Interviewer: The target is the transposase IS204/IS1001/IS1096/IS1165 zinc-finger domain-containing protein from Bifidobacterium.

Target sequence: MDTTMLFTAALQLVDPWHVTDVEFRDTDAGERELHITIRYGPGSRFHCPEASCPEEARPVHDVRERVWRHLNFFQCKAFIHASVPRVACPEHGVKTVTVPWARPGSGFTLDWLQCIRQSDEGRMT

Starting minibinder sequence: SLETFRREIERLRRAARTGSTSEKVYKLNDMPTLYNALMMYKAARGGKEDPEENETLERLSHLIIALLEEVARAEKAEAAANQ

Backbone model:
């Protein structure tokens, strides 16, 4: 197991999503940053995100690059990077696939907070 | 306890300096558990805390970050050397 597999597990990612890169950076201001890159496997298919859409999973139409602010990893500011696929739905047109780690339109991830909830005394941000 | 977590991180860091990259990565399977324990401590800090405990937790987090950076850097260097 390597650090990409460690962070794939830590983010509780499931197929087709996995971490492909983990990089610690120092900013010009002397801050520490953790940059995690998530990709989907080649040939992956995705369902239209519209509620109750009956269409089968479709191949990727194109991608959009996105970045999310994740909860800090200790003293490091953490950022999630991904190429978010869009699918061409026959019923709904070109739609952006919903990623499992964040709500549509959010700049923050969901899954980091769930790792903290294991403590009876824990608090969420 | 914090001393238990500190000793475990120091053990992993020593292994990272002396062991193979593959062995270092296998030992990191416990990192989500250690991260969760630290985040639970930060979340529990709403009252008055012992200053010595706070300093220990700060040092522990620096050790964890240093360990992960060294392992990730070594993995990338080994991958590049094997191409």
């Amino acid at each position: 197991m390597d650090t990409t597999m460690l962070f794939t597990a830590a983010l509780q990612l499931v197929d087709p999503w996995h971490v492909t890169d983990v990089e610690f950076r120092d900013t010009d201001a002397g801050e520490r940053e953790l940059h995690i890159t998530i990709r989907y496997g080649p040939g992956s298919r995705f369902h239209c995100p519209e509620a109750s859409c009956p269409e089968e999973a479709r191949p990727v139409h194109d991608v959009r690059e996105r970045v999310w602010r994740h909860l800090n990893f200790f003293q490091c500011k953490a950022f999630i990077h991904a190429s978010v696929p869009r699918v061409a739905c026959p019923e709904h047109g070109v739609k952006t696939v919903t990623v499992p780690w964040a709500r549509p339109g959010s700049g923050f991830t969901l899954d980091w907070l769930q790792c903290i909830r294991q403590s009876d005394e824990g608090r969420m941000t | 306890s914090l001393e238990t977590f500190r000793r475990e991180i120091e053990r992993l860091r020593r292994a990272a300096r002396t062991g193979s990259t593959s062995e270092k990565v296998y030992k990191l399977n416990d990192m989500p558990t250690l991260y969760n324990a630290l985040m639970m401590y930060k979340a529990a800090r709403g009252g008055k805390e012992d200053p010595e405990e706070n300093e220990t937790l700060e040092r522990l987090s620096h050790l964890i970050i240093a360990l992960l950076e060294e392992v990730a850097r070594a993995e990338k260097a080994e991958a590049a050397a094997n191409q």

Designer: All structures and binding outcomes here come from computation, not measurement.

Interviewer: The first candidate changes the binder with K27I, M39G and A72L. What happens?

Designer: Computed binding goes up sharply, and this becomes the working design. Binder Ala72, on helix 3, touches only target Thr3, whereas leucine also reaches Val22 and Phe24. On binder helix 2, Gly39 gives up methionine's contact with target Ile116, and position 27 has no lasting contact either way. Leucine plausibly helps by burying more nonpolar surface, but with three changes and a shifted pose, none can take the credit alone.

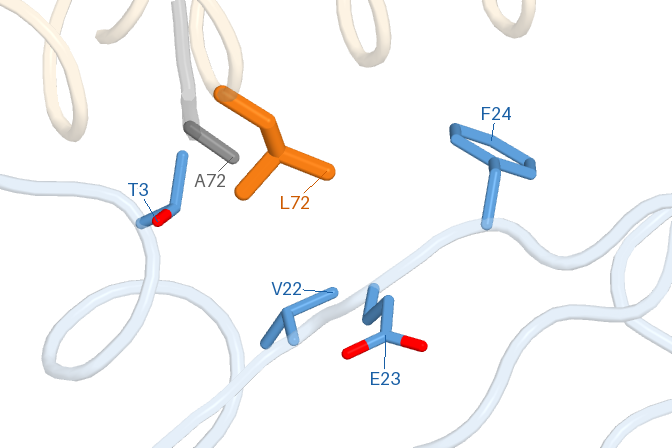
A72L, with the old side chain gray, the new one orange, and target residues including Thr3, Val22 and Phe24 blue. Only one of the repeated predictions is pictured each time, with dashes for its possible hydrogen bonds; a bond that most other predictions lack is treated as absent in the text.

Interviewer: What does N29A do?

Designer: It is predicted to be neutral, so the working design stays. Binder Asn29 rests against target Met1 and Leu6, while the shorter alanine only grazes them. Those contacts seem to contribute little.

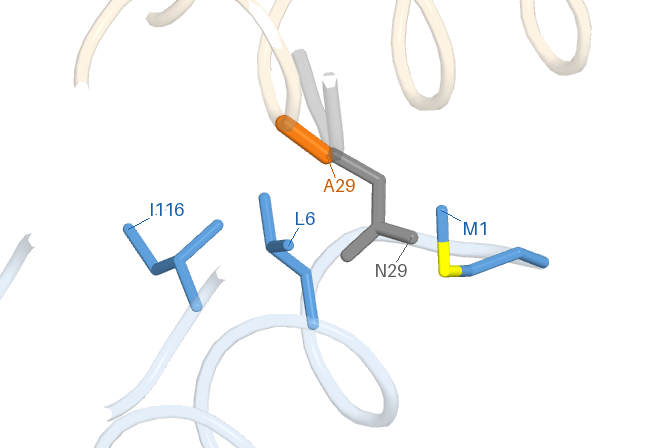
N29A beside target Met1, Leu6 and Ile116.

Interviewer: How about I65Y, E75L and K76L together?

Designer: They are expected to reduce affinity greatly and are dropped. In the working design, binder Ile65 nestles among target Phe24, Phe73, Phe74 and Cys76. Binder Glu75 hydrogen-bonds to target Thr3, and binder Lys76 forms a salt bridge with target Asp21. The candidate cannot be placed reliably, so its contacts are unknown. Tyrosine may crowd the aromatic cluster, and leucine side chains cannot supply either polar interaction.

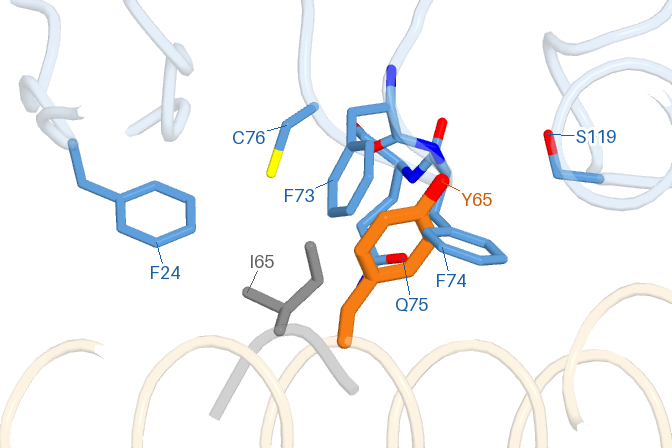
I65Y overlaid on the working design's pose, near target Phe24, Phe73, Phe74 and Cys76.

Interviewer: And E69H alone?

Designer: That is computed to be unfavorable, so glutamate stays. Both side chains lie against target Phe24 from helix 3, but only glutamate makes a salt bridge with target Arg32. Histidine is mostly uncharged, so losing that pairing is the likely cause, although two binder contacts elsewhere, with target Trp112 and Thr3, also disappear.

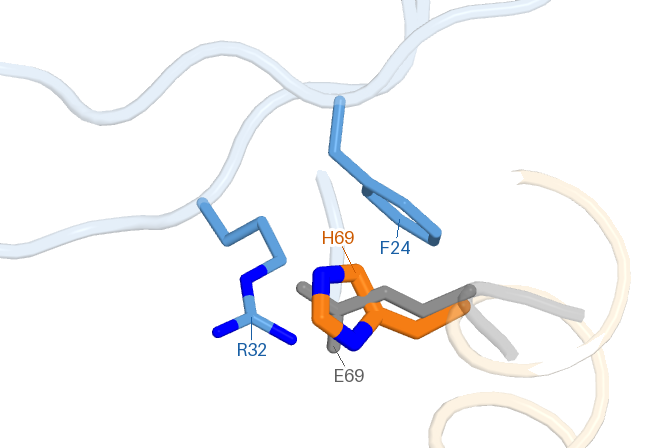
E69H with target Phe24 and Arg32.

Interviewer: What comes of P32M?

Designer: It is expected to enhance affinity and joins the working design. Binder Pro32, in helix 2, touches target Asp111 and Trp112. With methionine the pose shifts, and the side chain meets target Phe73 and Phe74 instead. Binder Ser22 also gains a hydrogen bond to the backbone of target Met1. A flexible nonpolar chain probably suits those rings, and replacing proline may steady the helix.

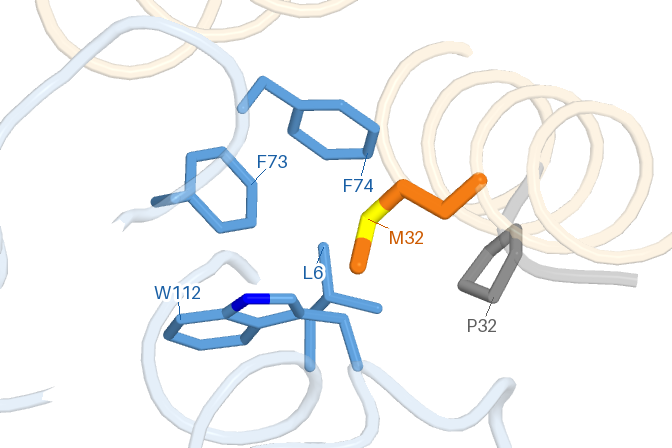
P32M, with the old binder overlaid on the new pose, near target Phe73, Phe74 and Trp112.

Interviewer: Suppose M32I comes with T33G and N36S.

Designer: Computed binding is about level, and the working design keeps Met32. Isoleucine holds on to target Phe74 but trades Phe73 for Ile116. Binder positions 33 and 36 previously lack stable contacts; now Gly33 brushes target Asp120 and Ser36 meets target Arg117. Another nonpolar residue seems acceptable at binder position 32, though gains and losses could be cancelling.

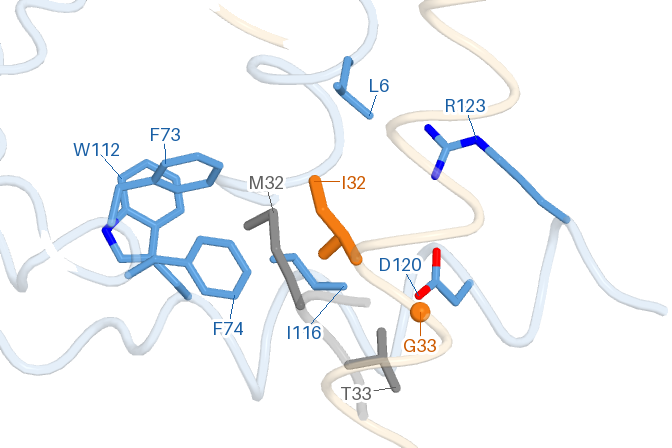
M32I and T33G with target Phe73, Phe74, Ile116 and Asp120.

Interviewer: How does Y26I fare?

Designer: It is predicted to be harmless, but offers no gain and is not kept. Tyrosine and isoleucine at this helix 2 position both touch target Met1, which suggests that the contact needs neither the ring nor its hydroxyl.

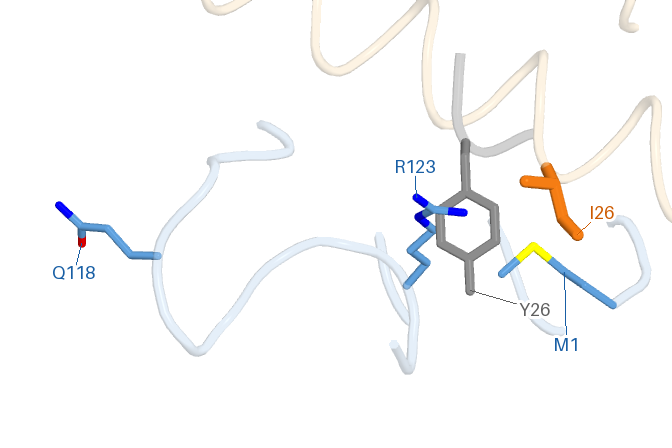
Y26I near target Met1, Gln118 and Arg123.

Interviewer: And its neighbor, with V25M?

Designer: Computed binding goes down, so valine remains. Either side chain contacts target Met1, Asp2, Thr3 and Leu6, but the surroundings suffer. Binder Ser22 loses its hydrogen bond, and binder Leu28 and Asn29 come away from target Leu6. The longer methionine may wedge helix 2 away from the target's N-terminal segment, where compact valine fits closely.

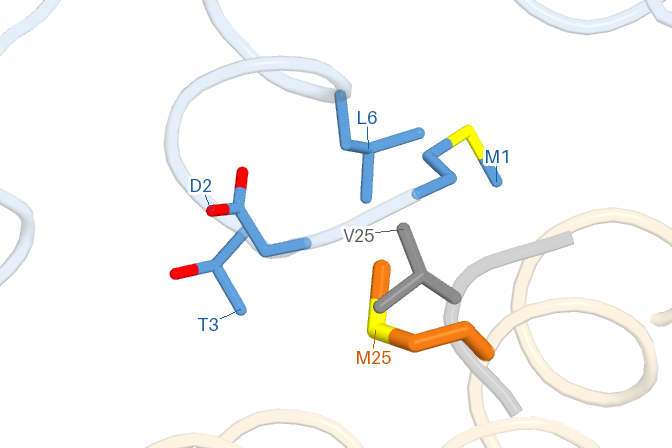
V25M among target Met1, Asp2, Thr3 and Leu6.

Interviewer: What about combining D30Y, L68Y and E69W?

Designer: The combination is predicted to be strongly deleterious and is set aside. Binder Leu68 ordinarily sits among target Phe7, Phe24 and Phe73, and binder Glu69 pairs with target Arg32, while binder Asp30 has no regular partner. No dependable arrangement emerges for the candidate. Tyrosine may be too bulky and polar for the space leucine fills, and tryptophan cannot form the salt bridge, but their effects are not separated.

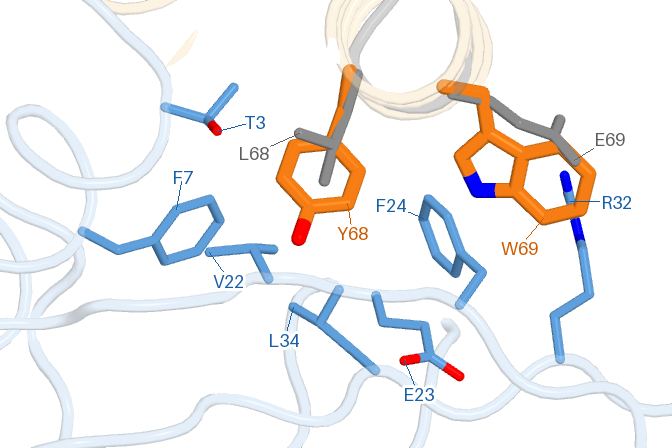
L68Y and E69W overlaid on the working design's pose, near target Phe7, Phe24 and Arg32.

Interviewer: Where do Y35I, N36F and E75N lead?

Designer: To a large fall in computed binding, so none is kept. Binder Ile35 still touches target Phe74, as tyrosine does, and Phe36 adds only a glancing contact with target Leu113. Binder Asn75 loses glutamate's hydrogen bonds to the side chain and backbone of target Thr3, perhaps because it is shorter and uncharged. The pose also moves, separating binder Met32 from target Phe74, so the damage may have several sources.

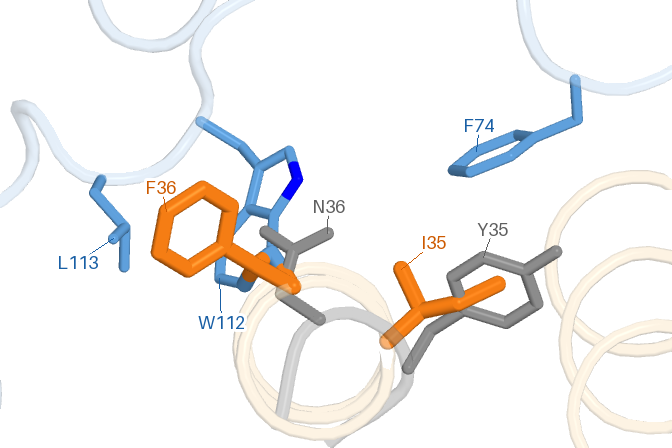
Y35I and N36F with target Phe74, Trp112 and Leu113.

Interviewer: What is the prediction for E8D?

Designer: It is computed to be neutral, leaving the working design as it is. Binder position 8 lies on helix 1, and neither acid makes a lasting target contact, so shortening the side chain presumably matters little.

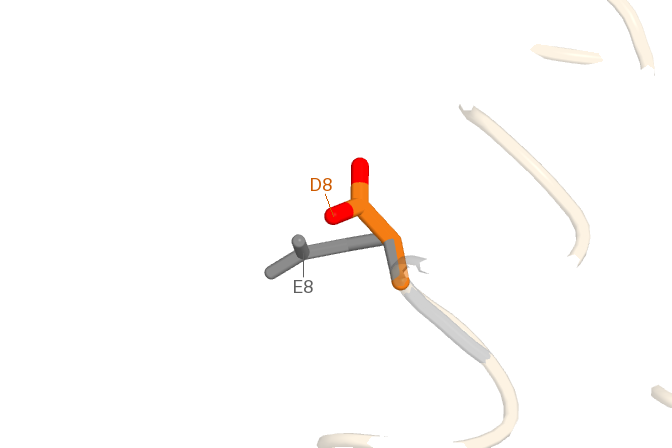
E8D, with the old binder overlaid on the new pose and no target residue close enough to draw.

Interviewer: What if N29A is joined by T33L and H62D?

Designer: Affinity is expected to stay about the same, and the candidate is not adopted. Binder Ala29 loosens asparagine's contact with target Leu6. Binder Leu33 reaches target Leu110 and Gln114, which threonine does not, and binder Asp62 hydrogen-bonds to target Gln75 just as histidine does. Added contacts do not necessarily improve a prediction.

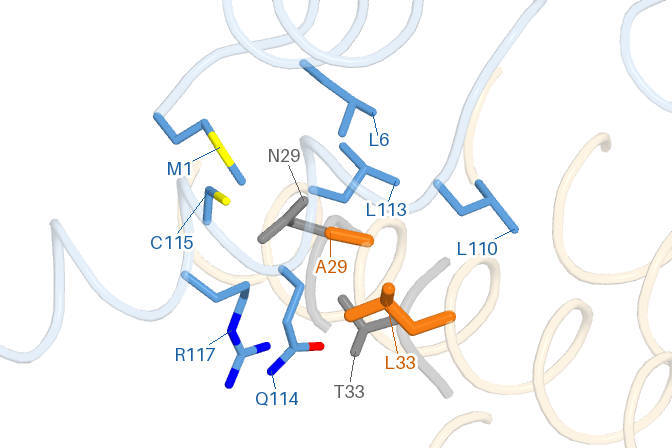
N29A and T33L with target Met1, Leu6, Leu110 and Gln114.

Interviewer: How do V25W, H62S and E69Y turn out?

Designer: They are predicted to be very harmful and are discarded. Binder Trp25 loses valine's contact with target Leu6, and binder Ser62 no longer hydrogen-bonds to target Gln75. Binder Tyr69 lies against target Phe24 and Arg32 but offers no negative charge for the salt bridge. This echoes both V25M and E69H, though each change's share is unknown.

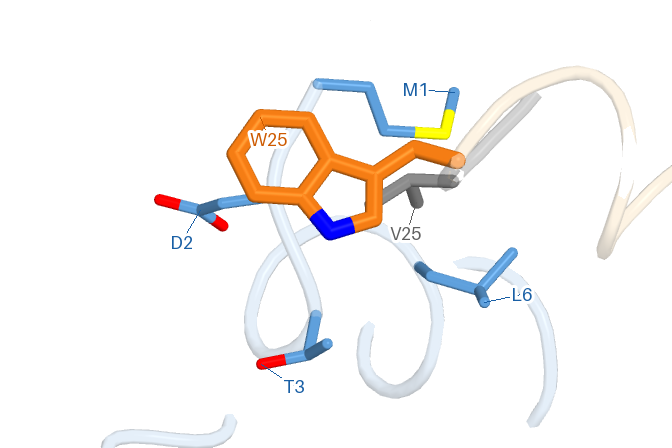
V25W beside target Met1, Asp2, Thr3 and Leu6.

Interviewer: And E8H?

Designer: Computed binding hardly moves, so binder Glu8 stays. Histidine, like glutamate, finds no consistent partner on the target. Together with E8D, this suggests that neither exact shape nor negative charge is important there.

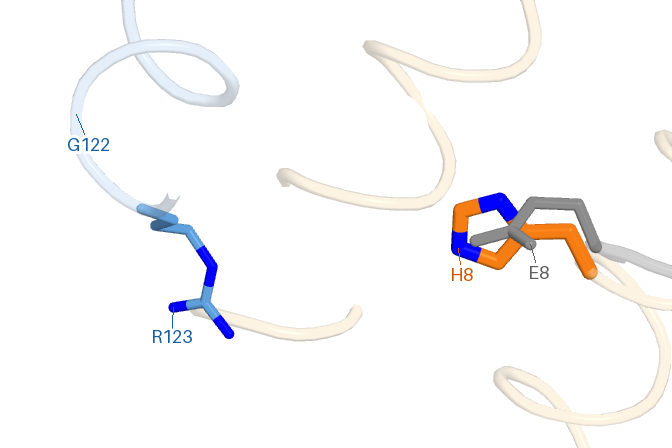
E8H with target Gly122 and Arg123.

Interviewer: What happens with V25E, Y26L and E75R?

Designer: That set is computed to be highly unfavorable and is not carried forward. Binder Glu25 gains a hydrogen bond to the backbone of target Thr3, but gives up valine's contacts with target Met1 and Leu6. Binder Leu26 only skims that methionine, where tyrosine rests against it. Binder Arg75 loses glutamate's hold on target Thr3 entirely. Arginine's side chain donates hydrogen bonds where glutamate's accepts them, so it probably suits this spot poorly, and burying a charge at binder position 25 may add to the cost.

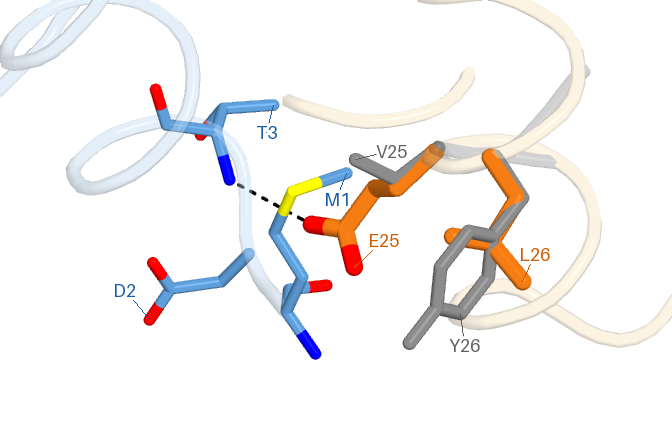
V25E and Y26L, with the old binder overlaid on the new pose, near target Met1, Asp2 and Thr3.

Interviewer: How about Y26I, L72P and E75R?

Designer: They are expected to reduce affinity severely, and the working design stands. Its Tyr26 touches target Met1, its Leu72 covers target Thr3, Val22 and Phe24, and its Glu75 bonds to target Thr3. The candidate's placement is too uncertain to describe new contacts. Since Y26I alone is predicted to be neutral, suspicion falls on proline disrupting helix 3 and arginine removing the hydrogen-bond acceptor.

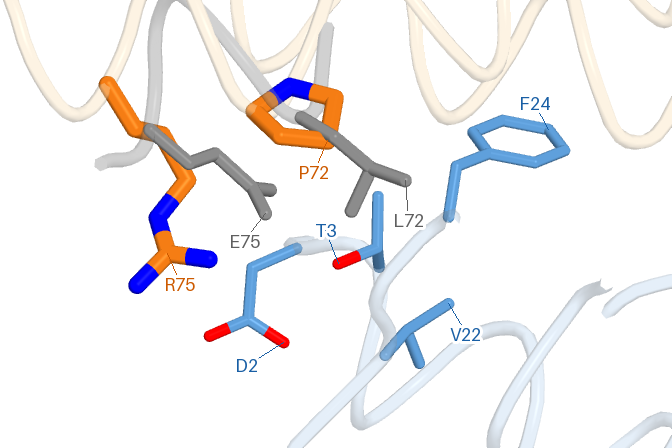
E75R and L72P overlaid on the working design's pose, near target Asp2, Thr3, Val22 and Phe24.

Interviewer: Which design is best overall?

Designer: The one carrying K27I, P32M, M39G and A72L. Its computed binding is far better than that of the starting design, and its interface is predicted with confidence.

Final sequence: SLETFRREIERLRRAARTGSTSEKVYILNDMMTLYNALGMYKAARGGKEDPEENETLERLSHLIIALLEEVLRAEKAEAAANQ

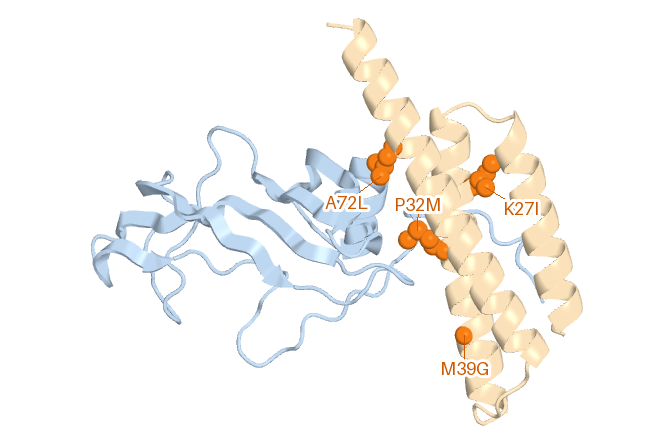
The whole final complex, with the target pale blue, the binder pale orange, and side chains that differ from the start as orange spheres.

Interviewer: So what does this target want from a binder?

Designer: The predictions favor nonpolar coverage of target Phe7, Phe24, Phe73 and Phe74. Binder Ile64, Ile65, Leu68 and Leu72 provide it from helix 3, with Met32 and Tyr35 from helix 2. Against the target's N-terminal segment, they favor a compact nonpolar residue such as binder Val25.

Around that core, they favor matched polar partners: binder Glu69 for target Arg32, binder Glu75 for target Thr3, binder Lys76 for target Asp21, and a hydrogen-bonding residue at binder position 62 for target Gln75. Of these, only Glu69 is supported by a change made alone. Binder positions 8, 26 and 29 appear more tolerant.

The predictions argue against enlarging binder position 25 or removing the acid at 69. With less certainty, because the changes come in groups, they also discourage tyrosine at 65 or 68, proline at 72, a charge at 25, and replacing Glu75.